# Nanobody variants against a glutaredoxin domain-containing protein

The target is a glutaredoxin domain-containing protein from Actinomycetes.

Target sequence: MSSESATIDFYGASWCGDCRRAQALLEHYGVDFTYHDIDASDDDKNTAIELSGRPNIPVLRFPDGSVLTEPSNPLLNEKLTELGMI

Starting nanobody, numbered sequentially along the chain: QVQLVETGGGLVQPGGSLRLSCTASGFTFSNSAMNWVRQAPGKGLEWLSGINDSGGSTYYADSVKGRFTISRDNAKNTLYLQMNSLQPDDTAVYFCAKGHDFRTSDYWSLDSVAYWGQGTQVTVSS

Here is the predicted structure of the unmutated complex.
Amino acid sequence: MSSESATIDFYGASWCGDCRRAQALLEHYGVDFTYHDIDASDDDKNTAIELSGRPNIPVLRFPDGSVLTEPSNPLLNEKLTELGMI
Amino acid sequence: QVQLVETGGGLVQPGGSLRLSCTASGFTFSNSAMNWVRQAPGKGLEWLSGINDSGGSTYYADSVKGRFTISRDNAKNTLYLQMNSLQPDDTAVYFCAKGHDFRTSDYWSLDSVAYWGQGTQVTVSS
Repeated sequence: MSSESATIDFYGASWCGDCRRAQALLEHYGVDFTYHDIDASDDDKNTAIELSGRPNIPVLRFPDGSVLTEPSNPLLNEKLTELGMI
Repeated sequence: QVQLVETGGGLVQPGGSLRLSCTASGFTFSNSAMNWVRQAPGKGLEWLSGINDSGGSTYYADSVKGRFTISRDNAKNTLYLQMNSLQPDDTAVYFCAKGHDFRTSDYWSLDSVAYWGQGTQVTVSS
């Protein structure tokens, strides 16, 4: 099964303010992402923990395979710029 | 089924003290962050205090810092709130609350609360 994607894998939950903030930044730039609700899927919950090593959200896996956990808007902006996604 | 049962509420005079207890069942208590929240008459919910799974880190809202102490006994599946120097403005229903299993940068707030107890009434009056 392919785990590499042209889009970002976004792991979050509806109650998570940081998740809404990060998602809003992606939407502002028109950047595609796949949203994984960790409350709706045990597989997504476990994947989020495996990617970051801890039970923290949001977790974003980028097309290059890198992962950011709880990124600030400046850090997320910098990452998107580095990858040419914005 | 997460169950949280608060006890220890009651009527107390201004300046008095009260200790709330919350017995937890239906989840692994020792793996969960826990919180106290309250709702005063005619007001919205107010997050008061939180404690991490081991009890090694505690957090307080400015309104109660220095007067209230959160603690837990993981062997008894019990959360506590020691309330000192109570004032009439502390009159509220107090709720024990289980935090979400995941953390955020703004975790110690109402957003962290996943499940609530039924609440226990605390009334501070002469």

All structures and binding effects here are predicted rather than measured, and may be mistaken.

## 1. H100W

The mutation H100W, in the nanobody's CDR3 loop, is strongly disfavored by the calculation. H100 rests against the target's W15, whereas the tryptophan variant yields no reliable model of the complex. The larger double ring may not fit where histidine does. The starting design remains the template, the best design so far and the basis for the next variant.

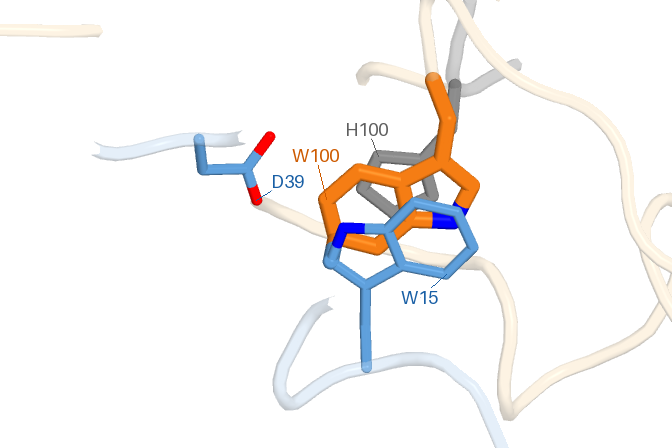
H100W beside target W15 and D39, with the old side chain gray, the new one orange and target residues blue. These views use one predicted model apiece and draw its polar contacts as dashes; the description keeps to bonds found in a majority of the models.

## 2. F102Y

F102Y, also in CDR3, is far inferior by the score. F102 nestles among target W15, I38, K45, I49, P55, N56 and I57, a largely nonpolar pocket. The tyrosine variant cannot be placed with confidence, perhaps because its added hydroxyl needs both room and a hydrogen-bond partner.

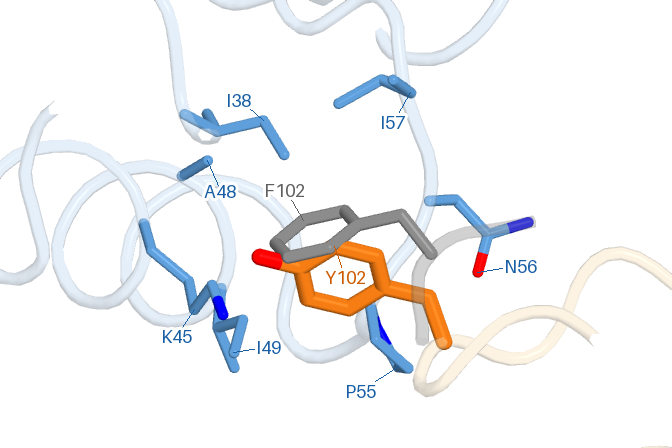
F102Y laid onto the template's pose, among target I38, K45, I49, P55 and I57.

## 3. D111E

Further along CDR3, D111E is strongly favored by the calculation. D111 only grazes target W15 and R20, while E111 lies against W15 and C16 and hydrogen-bonds to the backbone of G17. The extra methylene probably supplies the reach to bring the same carboxylate to a backbone partner. This variant becomes the template.

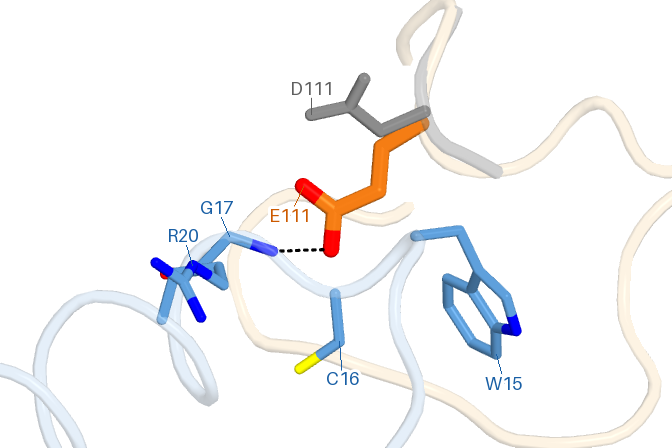
D111E with target W15, C16, G17 and R20.

## 4. F102T

With F102T, the design scores as far inferior to the new template. The phenyl ring that sits among the target's I38, I49 and I57 is gone, and no dependable binding arrangement emerges. Threonine is short and partly polar, so it presumably leaves much of the pocket empty.

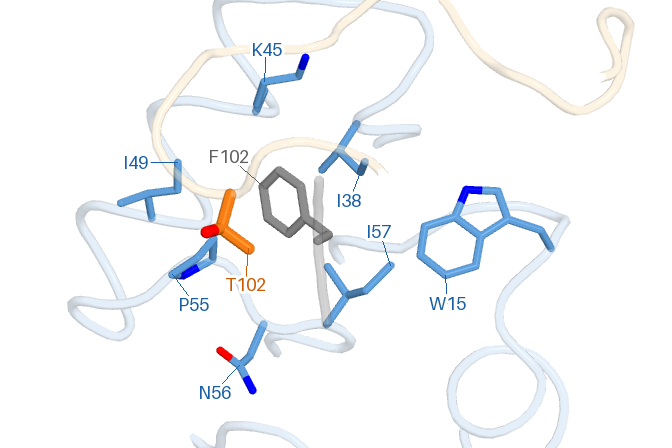
F102T superimposed on the template's pose, with target W15, I38, I49, P55 and I57.

## 5. H100L

H100L is heavily disfavored by the calculation. The template's histidine contacts target W15, but with leucine the position of the whole nanobody is uncertain. Hydrophobic character alone seems insufficient here, and histidine's flat shape or polar nitrogens may matter.

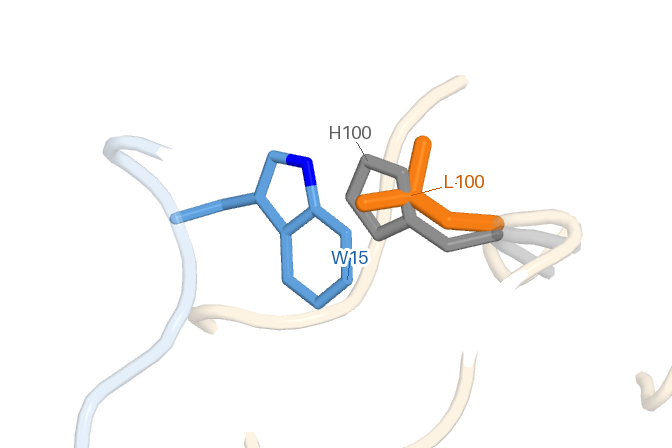
H100L next to target W15.

## 6. T104Y

The CDR3 mutation T104Y proves much inferior by the score. T104 lies against target W15 and C16, and tyrosine extends that contact to G17 and D18. Meanwhile, the binder's E111 gains a salt bridge to target R20 but loses its packing against W15 and C16. The bulky ring may displace E111, so that contacts added at one position come at a cost to another.

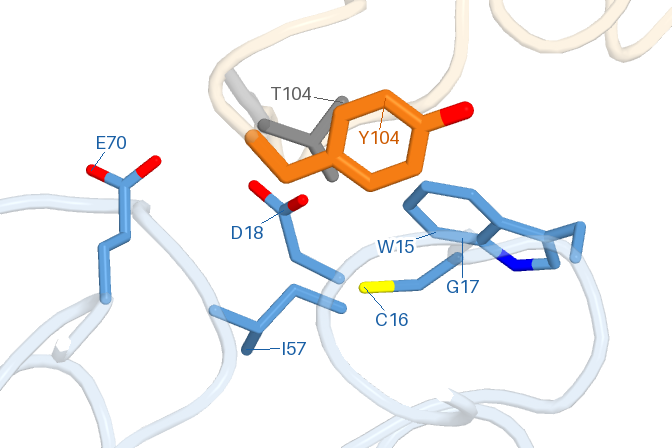
T104Y with target W15, C16, G17 and D18.

## 7. T104S

T104S is disfavored by a wide margin in the calculation. Threonine's snug contact with target W15 and C16 gives way to glancing contacts with those residues and with D18, I57 and E70. Serine retains the hydroxyl and lacks only a methyl group, which suggests that this methyl does useful packing.

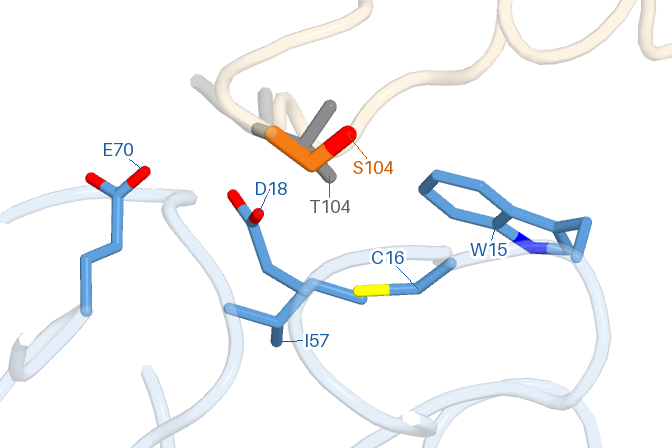
T104S near target W15, C16, D18, I57 and E70.

## 8. F102W

F102W gives a variant that is far inferior by the score. Phenylalanine's contacts across the target pocket have no trustworthy counterpart, since the modelled complex is uncertain. Tryptophan is aromatic too, so the likely difficulty is the size and shape of its ring system.

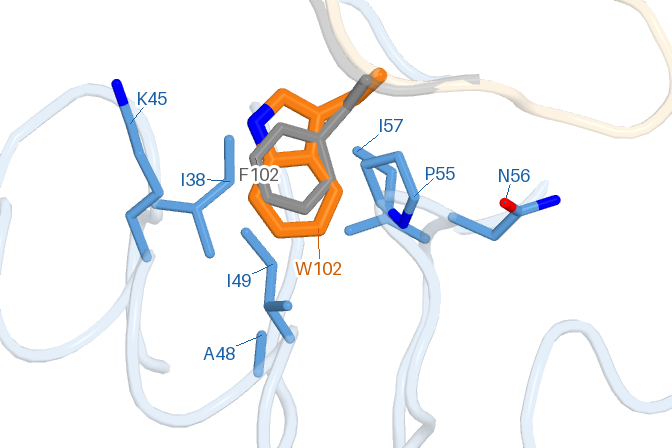
F102W among target I38, K45, A48, I49, P55 and I57.

## 9. T104G

For T104G, the result is a design strongly disfavored by the calculation. Glycine gives up the packing against target W15 and C16 and merely brushes D18, I57 and E70. As with serine, lost side-chain contact is a plausible cause, and glycine may also loosen the loop.

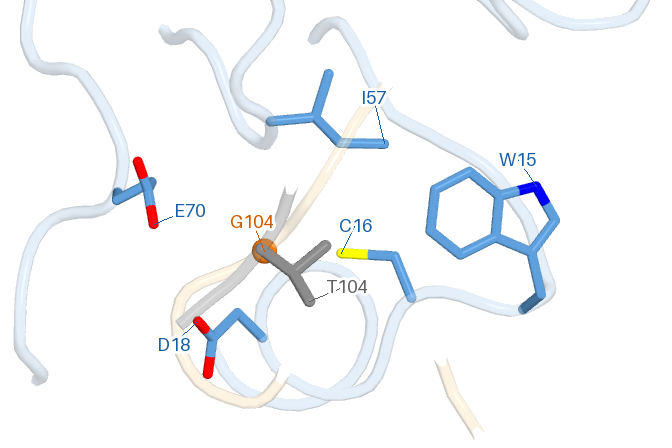
T104G with target W15, C16, D18, I57 and E70.

## 10. F102Q

F102Q scores as greatly inferior to the template. With glutamine replacing the ring that contacts the target's isoleucines and P55, the prediction settles on no convincing complex. A flexible, polar amide is costly to remove from water, and this pocket probably offers little in return.

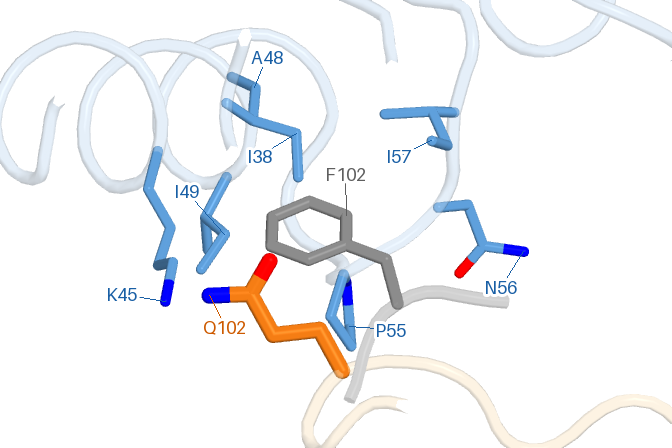
F102Q laid onto the template's pose, near target I38, I49, P55, N56 and I57.

## 11. T104M

T104M is sharply disfavored by the calculation. Threonine fits against target W15 and C16, but the methionine variant has no reliable placement from which to read contacts. Both smaller and larger replacements fare poorly, suggesting a tight space suited to threonine's compact, branched shape.

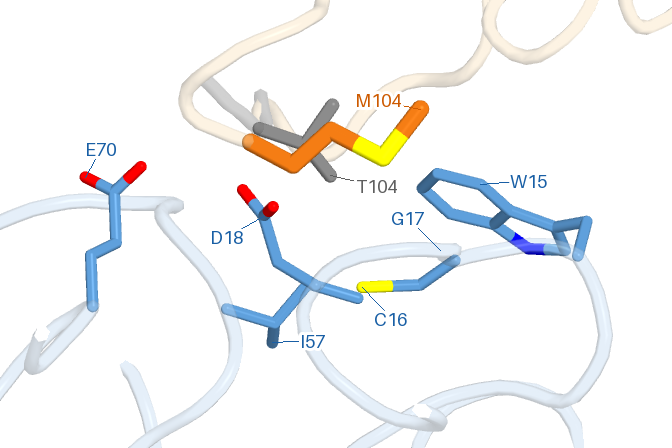
T104M beside target W15, C16, G17 and D18.

## 12. S105T

S105T, at the next CDR3 position, is neither favored nor disfavored to any clear degree. Both residues hydrogen-bond to target D18 and make backbone hydrogen bonds to D18 and E70. The hydroxyl is preserved, and the added methyl appears to be tolerated without contributing. The template keeps S105.

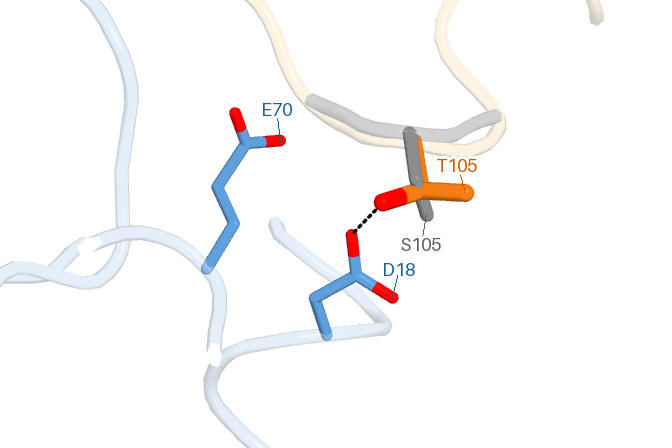
S105T with target D18 and E70.

## 13. F102V

F102V comes out far inferior by the score. Phenylalanine spans the target pocket, touching both W15 and I49, while valine leaves the binding geometry unresolved. Valine is nonpolar, but probably too short to fill the space of a phenyl ring.

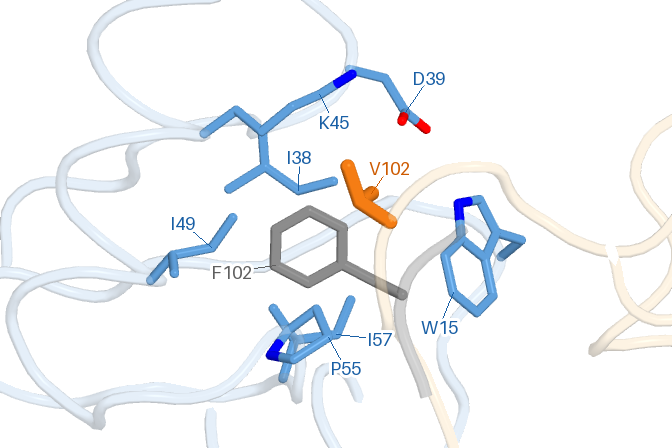
F102V overlaid on the template's pose, with target W15, I38, K45, I49, P55 and I57.

## 14. R103Y

R103Y, in CDR3, is disfavored by the calculation. Tyrosine keeps arginine's backbone-to-backbone hydrogen bonds with target P55 and I57, and the binder's H100 even gains a hydrogen bond to target W15. These contacts do not explain the decline.

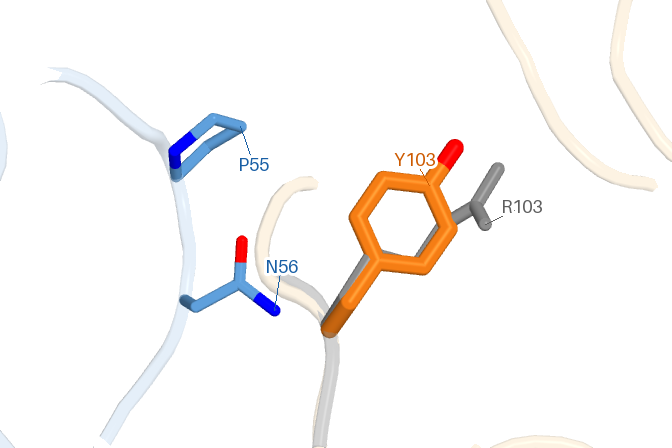
R103Y beside target P55 and N56.

## 15. E111W

The E111W variant is much inferior by the score. Glutamate contacts target W15 and C16 and hydrogen-bonds to the G17 backbone, whereas tryptophan produces no credible docked arrangement. The indole cannot accept a hydrogen bond as a carboxylate does, and its bulk may crowd the site.

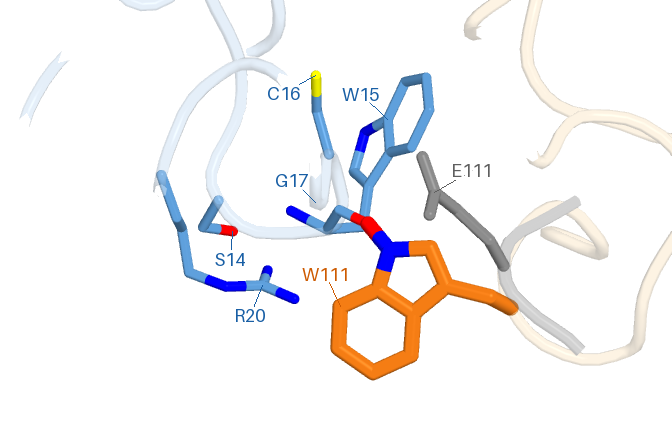
E111W with target S14, W15, C16, G17 and R20.

## 16. R103F

R103F is strongly disfavored by the calculation. R103 pairs its backbone with target P55 and I57. Phenylalanine could do so in principle, yet its modelled complex is too uncertain to interpret. Together with R103Y, this hints that arginine's charge or flexibility helps in a way the contacts do not show.

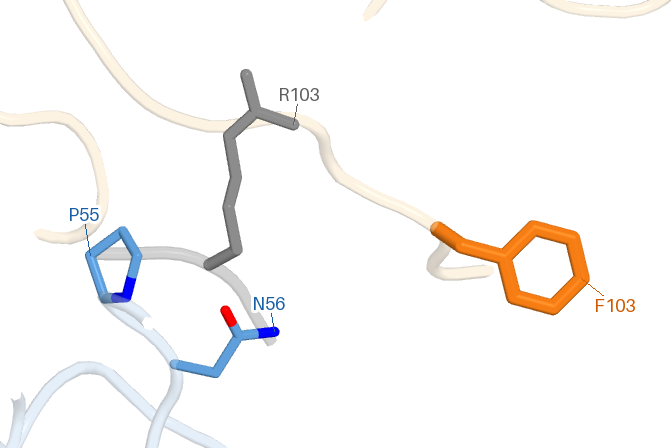
R103F placed on the template's pose, next to target P55 and N56.

## 17. E111Q

With E111Q, the design is inferior by the score. Glutamine preserves both the packing against target W15 and C16 and the hydrogen bond to the G17 backbone, so the contacts alone give no reason. The main chemical difference is the lost negative charge, which may suit the backbone NH and the nearby target R20. Since aspartate also trails glutamate, both length and charge seem to count.

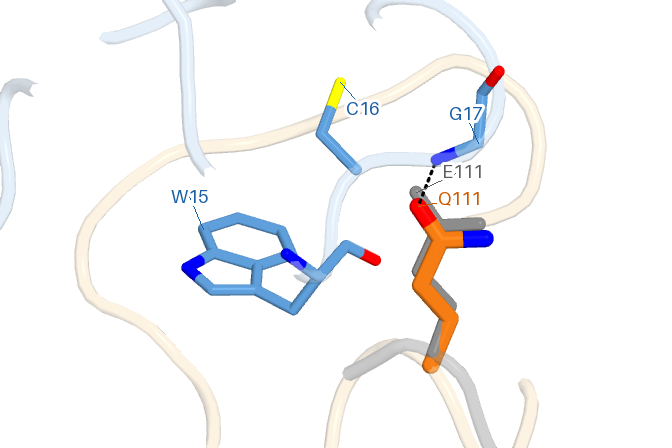
E111Q near target W15, C16 and G17.

## 18. S105K

S105K is favored by the calculation. Serine's hydrogen bonds to target D18 are replaced by packing and a salt bridge with that residue, while the backbone hydrogen bond to E70 persists. Lysine also comes close to the positive target R21, but the pairing with D18 apparently outweighs any repulsion. K105 joins E111 in the template.

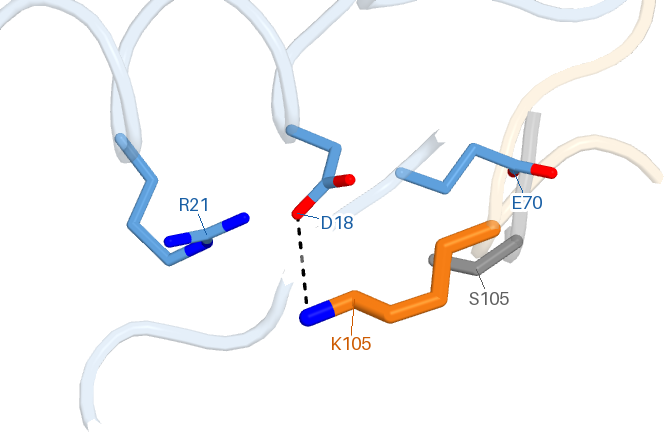
S105K with target D18, R21 and E70.

## 19. H100A

H100A is far inferior to this template by the score. Alanine removes the ring that leans on target W15, and the nanobody is no longer placed reliably. Alongside the tryptophan and leucine results, this points to a need for histidine's particular size and chemistry.

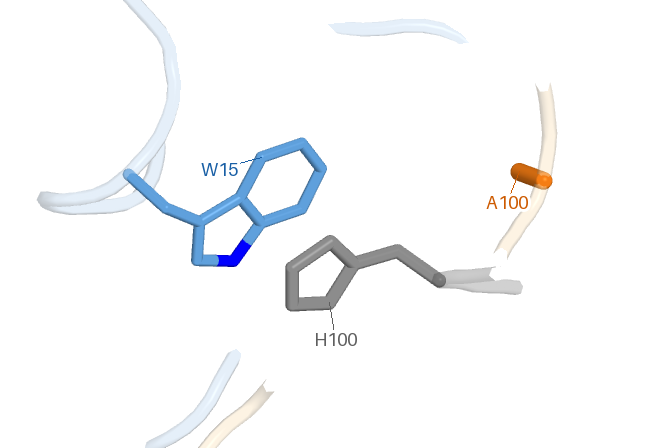
H100A laid onto the template's pose, beside target W15.

## The final design and what the target wants

The best design overall carries D111E and S105K. It is strongly favored over the start by the calculation, and its interface is predicted with moderate confidence.

Final sequence: QVQLVETGGGLVQPGGSLRLSCTASGFTFSNSAMNWVRQAPGKGLEWLSGINDSGGSTYYADSVKGRFTISRDNAKNTLYLQMNSLQPDDTAVYFCAKGHDFRTKDYWSLESVAYWGQGTQVTVSS

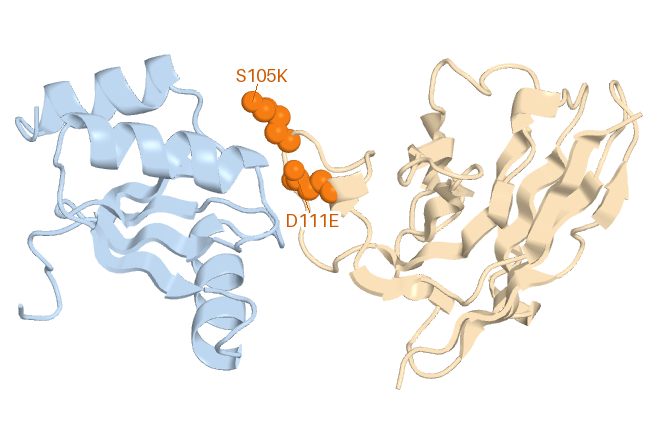
The whole final complex, with the target pale blue, the binder pale orange and the side chains changed by S105K and D111E as orange spheres.

The predictions favor an interface carried by CDR3, with closely fitted side chains around the target's W15. Binder position 102 calls for phenylalanine in the largely nonpolar pocket, where larger aromatics, a short aliphatic and polar residues are all strongly disfavored. Position 100 prefers histidine to tryptophan, leucine or alanine. Position 104 prefers threonine, which in the final model contacts target I57 as well as W15 and C16.

The preferred polar contacts appear to depend on reach and charge. Glutamate at binder position 111 reaches the target's G17 backbone and outranks both shorter aspartate and neutral glutamine. Lysine at 105 pairs with target D18 and is preferred to a small hydroxyl side chain. Position 103 bonds through its backbone to target P55 and I57, yet arginine is favored there over both aromatics tried.

The predictions argue against trimming or enlarging the side chains at 100, 102 and 104, and against aromatic bulk at 103 or 111. They favor keeping that fitted core and giving the charged residues around it enough length to meet their partners.